Student: The target is a bacterial MPN domain-containing protein: MYIKCNSNIKVFDCESVAKVFYEVLKNECEVDQTKEHFWAMGLNTKNRVLYLELISLGTLTEGLVHPREVFKSAILKSVCSLIFCHNHPSGESKPSDQDITVTRTLKKGGEILGIKILDHIILGKNDVFSFAREGMLGG

The starting antibody Fv is: VH: QVQLQQPGAELVKPGASVRLSCKASGYTFTYYYMYWVRQRPGQGLQSIGGILPKNGEANFNERFKTKATLTVDKSSSIAYLQLNSLTSEDSAVYYCTRNGSSGYLPVYGYWGQGTLVTVSA VL: DIQMTQTTSSLSASLGDRVTISCRASQDINEKVNWYQQKPDGTVKLLIYYLDILQSGVSSRFSGSGSGTDYSLTIKNLEQEDIATYFCQQTLTQPATFGGGTKLEIK

Predicted starting complex, target first:
């Protein structure tokens, strides 16, 4: 499900990305704000946002966040690079083992498809975890 | 406030090795790439490479791949550049510079004052 | 490697002038250009990154522009403290190569 966004938004670090997704989450109803979301952000060659897509709502599982669903829009819209984001309703930004596994799988998918994965961001209550910043995204 | 402290000068003999230090303070050392830049006398700036202190992942300019080694000491917040088999061509100022943000592309946002390396017989 | 060329190695201007420093990339760098100032004492600082984003604490007298292979740094209302050498840098690919520099002097 695509989320309406300003096509002039330029992102360059985890803080600028997180700002976009905190606004998306803030605009949801209170019930949905308590659920786990997984989003994809497609970027052009100038790091401008082409689209925001909600991939999954509810408990994160590998079956619900599958490469074929994640990369479908990236291929169709000729995306240069992707950034992923999800929130933990607990407010804890630290990744789970499942988060790490999903990130690794999607990174490999991007490598095969020639689509660069720039980061995976986890939104906490008062902080942000960035796989790229923590050196966990891989080479 | 971000600070990168480097020794002012090093005098070394040809054929030796030297390890240049860059002491970081005022930020979370592990979150940001540390880059190294060379400037020969009367010349421009030349990227050597960078290292992410969190996991030790390093990237090098190919022309420095055998000349230089990048390491960090996370507990002391010190980044190191080791230069091997020194010749007079290695005489230069060497800067450390931290990535300007936790950004996705290199941005040399904060700079040390540089260490002057003089290779002399 | 992507080569960055600053054909003007030295430039003289008067206080209060508007100055433009040019930089050319060997290929399209998709606006991924940074600009640096090096004072005569060797001190280096970032001015502008990702084409046109002003680094925190840098005067709004500095601005960046360009597209494709052609980029420029503009300094308006030139001040004595602006005596320095200015470098462009591409940040699209490793290694993040610099231009040769443009030395700015005040008449």
């Amino acid at each position: 499900m695509y989320i309406k966004c300003n096509s002039n938004i330029k992102v360059f670090d985890c803080e600028s990305v997180a700002k976009v997704f905190y606004e998306v989450l803030k605009n949801e109803c209170e019930v949905d704000q308590t659920k786990e979301h997984f989003w994809a952000m497609g970027l052009n060659t100038k790091n401008r946002v082409l689209y925001l897509e909600l991939i999954s709502l509810g408990t994160l599982t590998e079956g619900l966040v599958h490469p074929r669903e994640v990369f479908k829009s990236a291929i169709l819209k000729s995306v240069c690079s992707l950034i992923f984001c999800h929130n933990h309703p607990s407010g804890e930004s630290k990744p789970s083992d499942q988060d790490i596994t999903v990130t690794r799988t999607l990174k490999k998918g991007g490598e095969i498809l020639g689509i660069k994965i720039l980061d995976h961001i986890i939104l906490g209550k008062n902080d942000v975890f960035s796989f790229a910043r923590e050196g966990m995204l891989g080479g | 406030q971000v600070q990168l402290q480097q020794p002012g000068a090093e005098l070394v003999k040809p054929g030796a090795s030297v390890r240049l230090s860059c002491k970081a303070s005022g930020y979370t050392f592990t979150y940001y790439y540390m880059y190294w830049v060379r400037q020969r006398p009367g010349q421009g700036l030349q990227s050597i490479g960078g290292i992410l202190p969190k996991n030790g992942e390093a990237n090098f300019n190919e022309r420095f791949k055998t000349k230089a080694t990048l390491t960090v000491d996370k507990s002391s917040s010190i980044a190191y550049l080791q230069l091997n088999s020194l010749t007079s061509e290695d005489s230069a100022v060497y800067y450390c510079t931290r990535n300007g943000s936790s950004g996705y592309l290199p941005v040399y946002g904060y700079w040390g004052q540089g260490t002057l390396v003089t290779v002399s017989a | 490697d992507i080569q960055m060329t600053q054909t003007t190695s030295s430039l003289s201007a008067s206080l209060g002038d508007r100055v433009t420093i040019s930089c050319r990339a060997s290929q399209d760098i998709n606006e991924k250009v940074n600009w640096y100032q090096q004072k005569p004492d060797g001190t280096v600082k970032l001015l502008i990154y990702y084409l046109d984003i002003l680094q925190s604490g840098v005067s709004s007298r500095f601005s960046g522009s360009g597209s494709g292979t052609d980029y420029s740094l503009t300094i308006k209302n030139l001040e004595q403290e602006d005596i320095a050498t200015y470098f462009c840098q591409q940040t699209l690919t490793q290694p993040a190569t610099f231009g040769g520099g443009t030395k700015l002097e005040i008449k």

Tutor: All structures and effects on binding here are computed, reflecting a prediction model's assessment of the interface rather than any measurement.

Student: Numbering each chain sequentially, what happens with VH E57G + VL E31I + VL Y50F + VL I53Y?

Tutor: It ranks far worse than the start, which remains the current lead. VL Glu31 forms a salt bridge with target Lys46 that isoleucine cannot make, while VL Tyr50 and Ile53 both rest against target Phe12. Losing the charge pair or reshaping that packing could be responsible, but the variant cannot be placed reliably on the target, so its contacts are unknown.

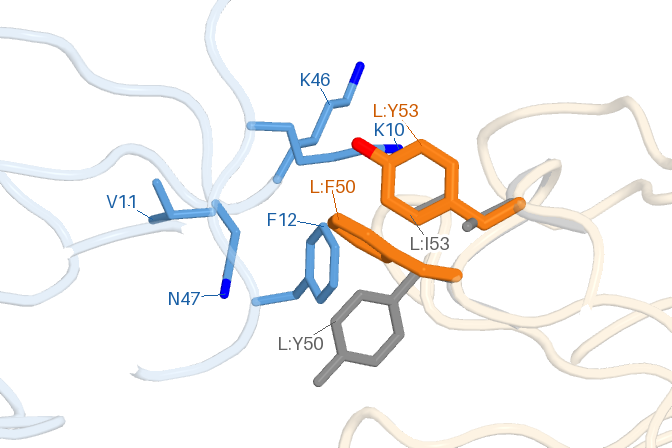
VL Y50F + I53Y overlaid on the earlier pose near target Lys10 and Phe12, with old side chains gray, new ones orange and target residues blue. Each close-up shows one of several predicted models, with close polar atoms joined by dashes; only those that persist from model to model count as bonds in the text.

Student: What about VL K32S + D52N?

Tutor: The calculation strongly disfavors it. In the current lead, VL Lys32 hydrogen-bonds to target Asn47 and the Thr45 backbone, and VL Asp52 pairs with target Lys10. No dependable pose emerges, but serine is probably too short for those bonds, and neutral asparagine cannot form a salt bridge.

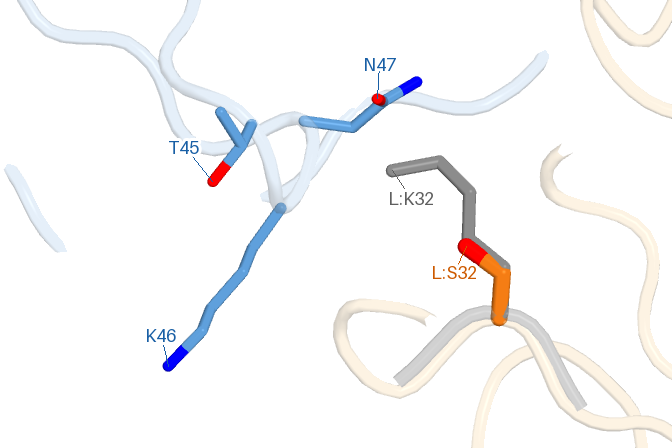
VL K32S overlaid on the earlier pose beside target Thr45, Lys46 and Asn47.

Student: And VH Y31R + L52K?

Tutor: This pair ranks better and becomes the current lead. At VH 31 in CDR-H1, tyrosine's hydrogen bond to target Glu134 becomes an arginine salt bridge, and packing against target Arg133 persists despite the like charges. VH 52 only grazes the target before and after, while VH Ser101 gains a hydrogen bond to target Asp13. The new charge pair may help, though neither substitution is tested alone.

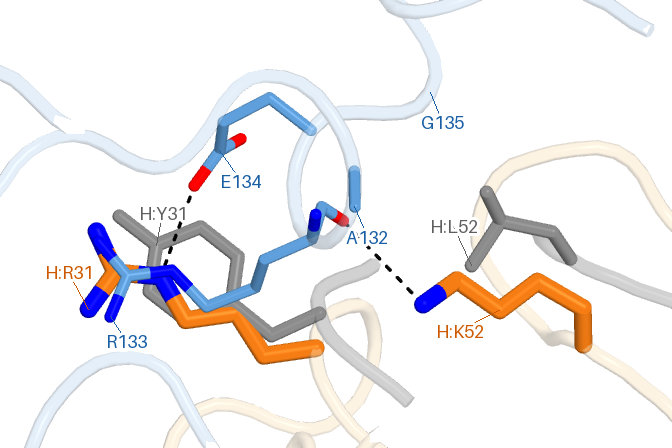
VH Y31R + L52K with target Ala132, Arg133, Glu134 and Gly135.

Student: How does VH Y104L fare?

Tutor: It is predicted to be very harmful. VH Tyr104, in CDR-H3, nestles among target Phe12, Asp13, Val17, Ile83 and Asp119, hydrogen-bonding to Asp119 and, backbone to backbone, to Phe12. Leucine touches target Phe12, Asp13 and Leu118 but makes neither bond. This site seems to need more than hydrophobicity: tyrosine offers a ring for the nonpolar surface and a hydroxyl for the acid.

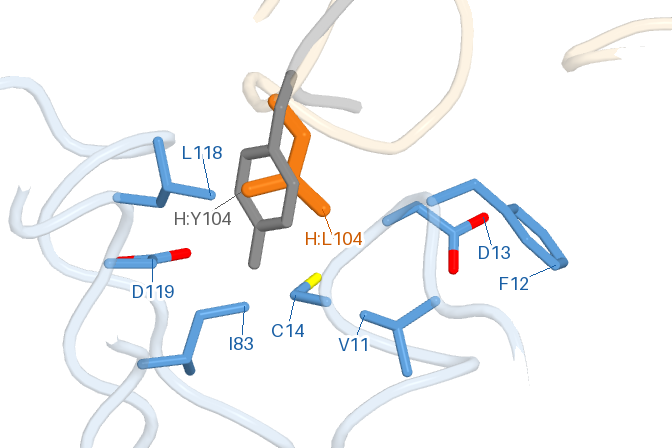
VH Y104L among target Phe12, Asp13, Ile83, Leu118 and Asp119.

Student: What comes of VH Y33W + K54V + E57Y + L105Q?

Tutor: The set is favored by the calculation and carried forward. VH 54, in CDR-H2, trades a salt bridge with target Glu134 for valine packing against the same residue. The other three positions have no stable contact before or after. Elsewhere, hydrogen bonds appear from VH Lys52 to the target Ala132 backbone and from VL Lys32 to target Asn47, so the benefit may be partly indirect.

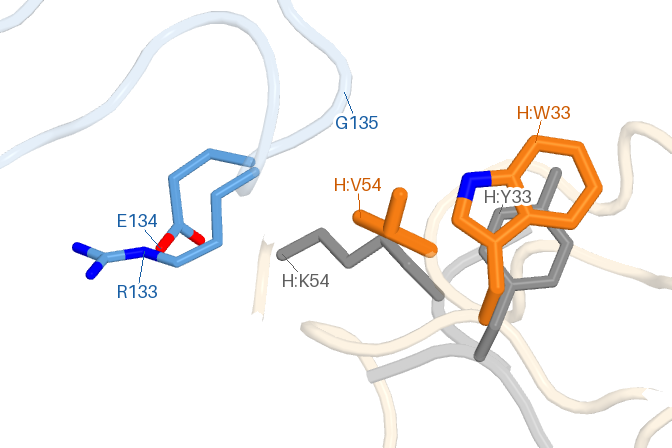
VH K54V + Y33W with target Arg133, Glu134 and Gly135.

Student: What does VH G100P do?

Tutor: It is predicted to improve binding and joins the current lead. Neither glycine nor proline makes a lasting target contact here, yet VH Lys52 gains a hydrogen bond to the backbone of target Gly139, and VH Tyr57 now lies against that residue. Proline restricts backbone motion, so it may hold CDR-H3 in a suitable shape, although the contacts do not establish this.

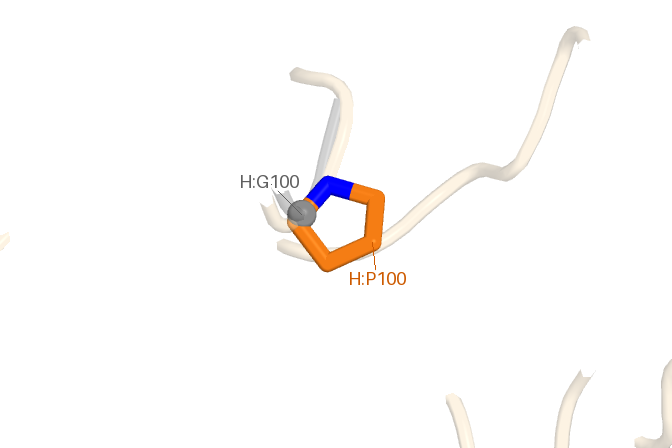
VH G100P, with no target residue near enough to draw.

Student: How about VH Y32L + VH S102A + VL Y50I + VL L92E?

Tutor: This variant ranks better and takes over as the current lead. VH Ala102 keeps serine's backbone bond to target Cys14 and its packing against Arg133, suggesting the hydroxyl is dispensable. VL Ile50 retains the backbone bond to target Lys10 and the contact with Phe12, and adds packing against Lys10. VH Leu32 and VL Glu92 make no persistent contact.

Elsewhere, VH Arg31 gains packing with target Glu134 and VH Tyr104 with target Val17. VL Asn30 gains a hydrogen bond to target Thr45, while VL Lys32 loses its bond to target Asn47. No single substitution can take the credit.

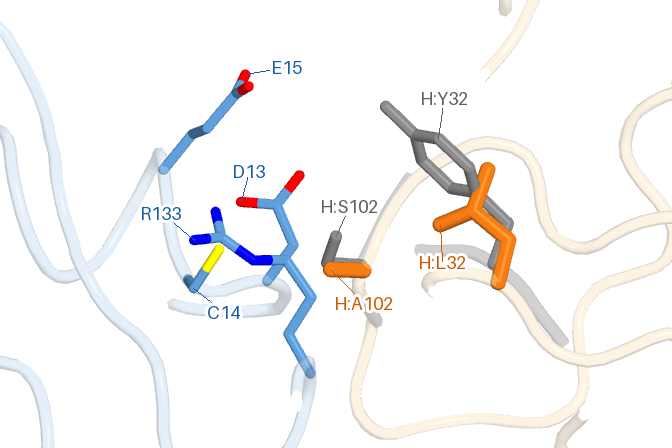
VH S102A + Y32L with target Asp13, Cys14, Glu15 and Arg133.

Student: And VH Y57T + VH A102G + VH Y104T + VL L51I?

Tutor: It is predicted to impair binding severely, and its placement is uncertain. Threonine is probably too small to span VH Tyr104's site from target Phe12 to Asp119. However, the variant also removes the VH Tyr57 ring beside target Gly139 and may loosen the backbone at VH 102, so the causes cannot be separated.

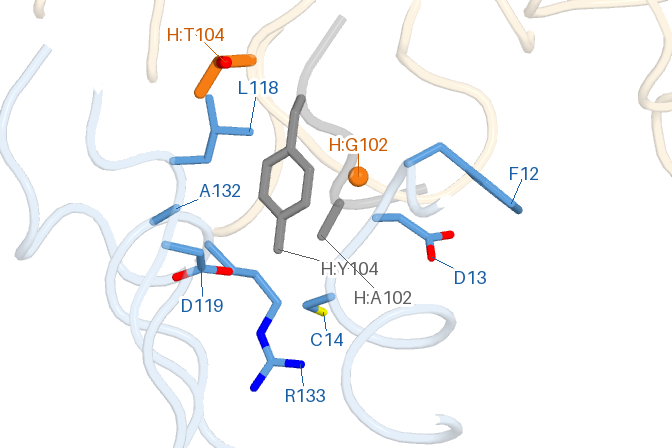
VH Y104T + A102G overlaid on the earlier pose near target Phe12, Cys14, Asp119 and Arg133.

Student: What happens with VH S101N + VH A102W + VH Q105S + VL K32S?

Tutor: It ranks far worse, with no trustworthy pose. In the current lead, VH Ser101 hydrogen-bonds to target Asp13, and VH Ala102 sits against target Cys14 and Arg133. Larger residues, especially tryptophan, may crowd this close approach. Shortening VL Lys32 probably also sacrifices its bond to the target Thr45 backbone.

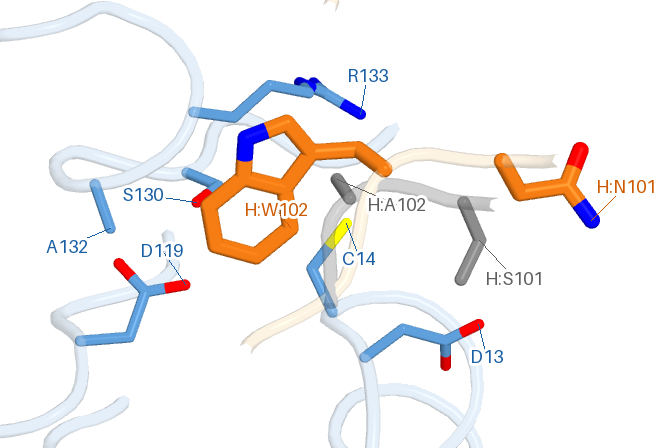
VH A102W + S101N with target Asp13, Cys14 and Arg133.

Student: What about VH T30L + A102V?

Tutor: The pair is strongly disfavored. VH Val102 still touches target Arg133 but loses the backbone bond to Cys14. Packing also disappears between VH Ser101 and target Asp13, and between VH Arg31 and target Glu134. Branched valine may push the loop away, though VH 30, which gives up a faint contact with target Arg133, could contribute.

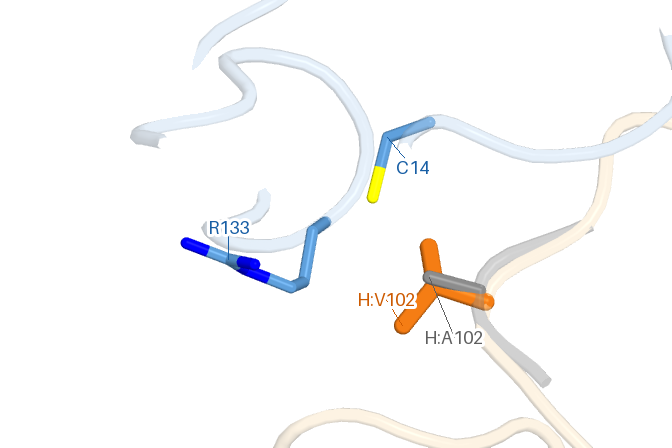
VH A102V beside target Cys14 and Arg133.

Student: How does VH Y104E + VL Y49I + VL D52K + VL I53V do?

Tutor: It is predicted to be very harmful. With no reliable pose, only the old contacts offer clues. Glutamate at VH 104 would face target Asp13 and Asp119, and lysine at VL 52 would face target Lys10, inviting repulsion at both sites. The smaller residues at VL 49 and 53 might also cover less of target Phe12.

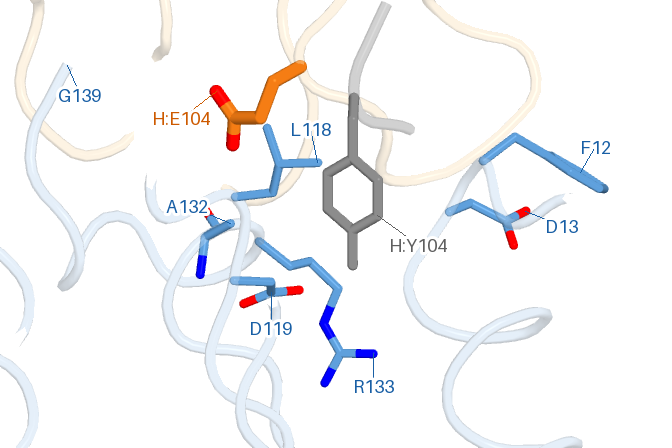
VH Y104E overlaid on the earlier pose near target Phe12, Asp13 and Asp119.

Student: And VH R31H + VH G103D + VL K32E + VL D52N?

Tutor: This ranks far worse, and its new contacts cannot be assigned. It removes the charges that pair VH Arg31 with target Glu134 and VL Asp52 with target Lys10. Glutamate at VL 32 cannot donate lysine's hydrogen bond to target Thr45, and VH Asp103 would bring an acid near target Asp13. Any of these could matter.

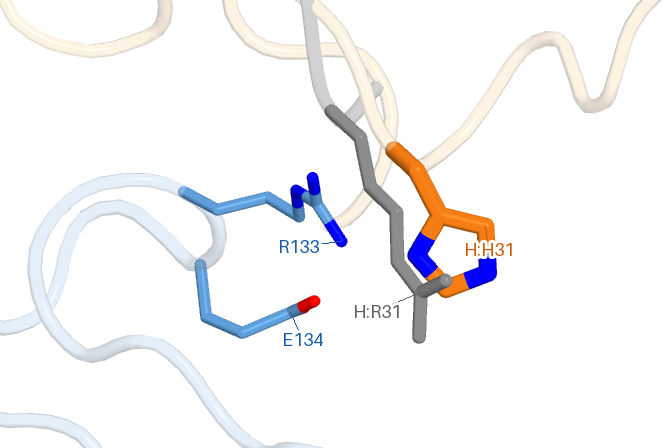
VH R31H beside target Arg133 and Glu134.

Student: What is the effect of VH R31V?

Tutor: It is predicted to be harmless, ranking about the same, so the current lead keeps arginine. Valine still leans on target Arg133 but gives up the salt bridge and packing with Glu134. VH Lys52 meanwhile gains packing with target Arg133 and a hydrogen bond to its backbone. Those gains, plus relief from neighboring positive charges, may offset the loss, and the salt bridge appears optional here.

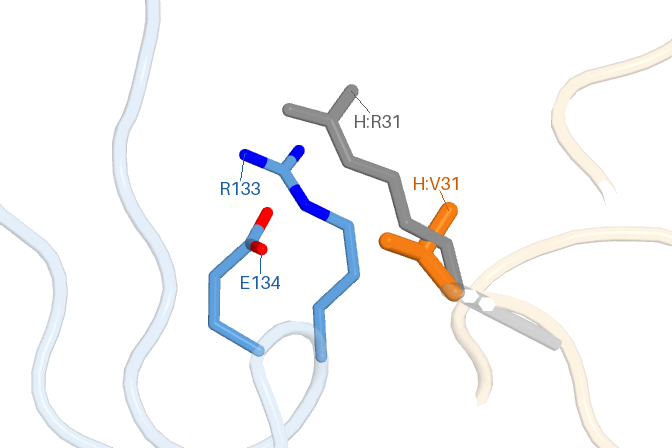
VH R31V next to target Arg133 and Glu134.

Student: What comes of VH R31Y + VH A102G + VL V33I + VL I50Y?

Tutor: The calculation disfavors it. VH Tyr31 replaces the salt bridge to target Glu134 with a hydrogen bond, VL Tyr50 trades packing against target Lys10 for a bond to the Phe12 backbone, and VL 33 still makes no stable contact. VH Gly102 loses the target Cys14 bond and Arg133 packing, while VH Ser101 and Tyr104 lose packing with target Asp13 and Val17, respectively. A looser CDR-H3 is a plausible cause, though glycine is not tested alone.

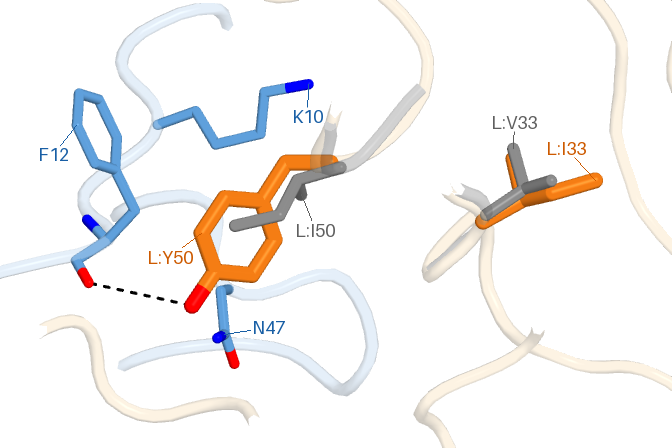
VL I50Y + V33I with target Lys10, Phe12 and Asn47.

Student: How about VH Y104H + VL I53W?

Tutor: It is predicted to impair binding greatly, and no convincing pose results. Histidine is aromatic but shorter than tyrosine, so it may fail to reach target Ile83 and Asp119. Tryptophan may also be too bulky where VL Ile53 meets target Lys10 and Phe12.

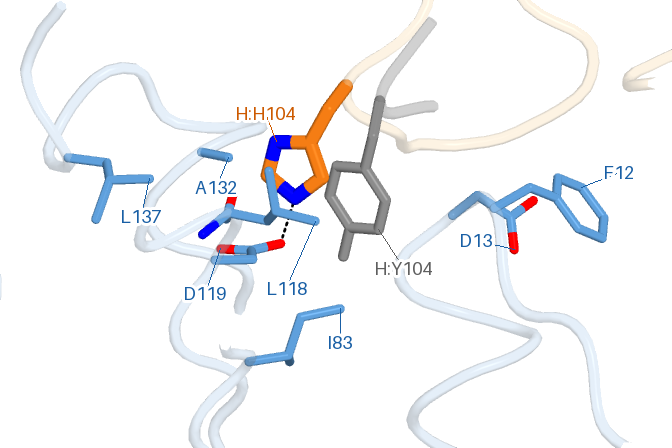
VH Y104H with target Phe12, Asp13, Ile83 and Asp119.

Student: And VH Y57H + Y104L?

Tutor: It ranks far worse. VH Leu104 keeps the backbone bond to target Phe12 and touches Val11, Phe12 and Leu118, but loses Asp13, Val17, Ile83 and Asp119. VH 57 no longer rests on target Gly139, nor VL Tyr49 on target Phe12. Together with the result for Y104L alone, this suggests that the backbone bond cannot make up for the missing tyrosine side chain.

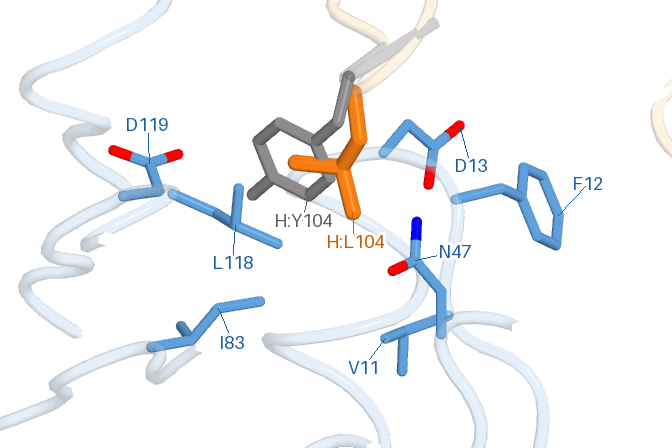
VH Y104L with target Val11, Phe12, Leu118 and Asp119.

Student: Which design comes out best overall?

Tutor: The current lead, which ranks far better than the start and has a confidently predicted interface. It carries VH Y31R + Y32L + Y33W + L52K + K54V + E57Y + G100P + S102A + L105Q and VL Y50I + L92E.

Its sequence is: VH: QVQLQQPGAELVKPGASVRLSCKASGYTFTRLWMYWVRQRPGQGLQSIGGIKPVNGYANFNERFKTKATLTVDKSSSIAYLQLNSLTSEDSAVYYCTRNPSAGYQPVYGYWGQGTLVTVSA VL: DIQMTQTTSSLSASLGDRVTISCRASQDINEKVNWYQQKPDGTVKLLIYILDILQSGVSSRFSGSGSGTDYSLTIKNLEQEDIATYFCQQTETQPATFGGGTKLEIK

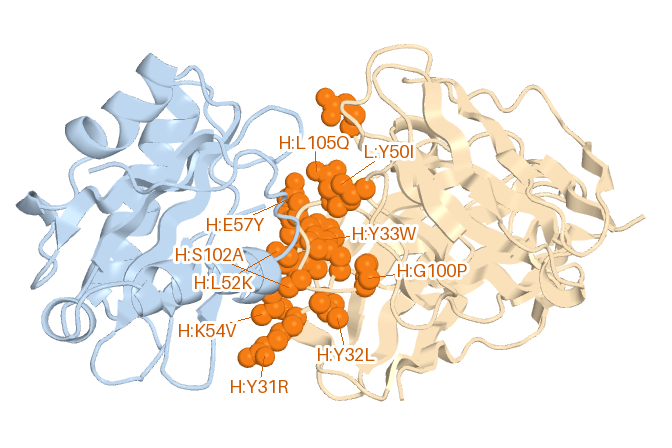
The whole final complex, with the target pale blue, the binder pale orange and side chains that differ from the start as orange spheres.

Student: So what does this target want from a binder?

Tutor: The predictions favor a closely fitted CDR-H3. That means tyrosine at VH 104, reaching from target Phe12 to Asp119, serine at VH 101 for target Asp13, and proline at VH 100. VH 102 suits a small residue, alanine or serine, that preserves the backbone bond to target Cys14.

Around that core, the favored designs cover target Phe12 with VL Tyr49, Ile50 and Ile53. They pair VL Asp52 with target Lys10, VL Glu31 with target Lys46 and Arg48, and VL Lys32 with the target Thr45 backbone, though no VL substitution is tested alone. Near target Arg133 and Glu134 there is more latitude, with VH 31 accepting arginine or valine.

The calculations argue most directly against replacing VH Tyr104. Combined substitutions also warn against glycine, branching or bulk at VH 102, and against removing or reversing those VL charges.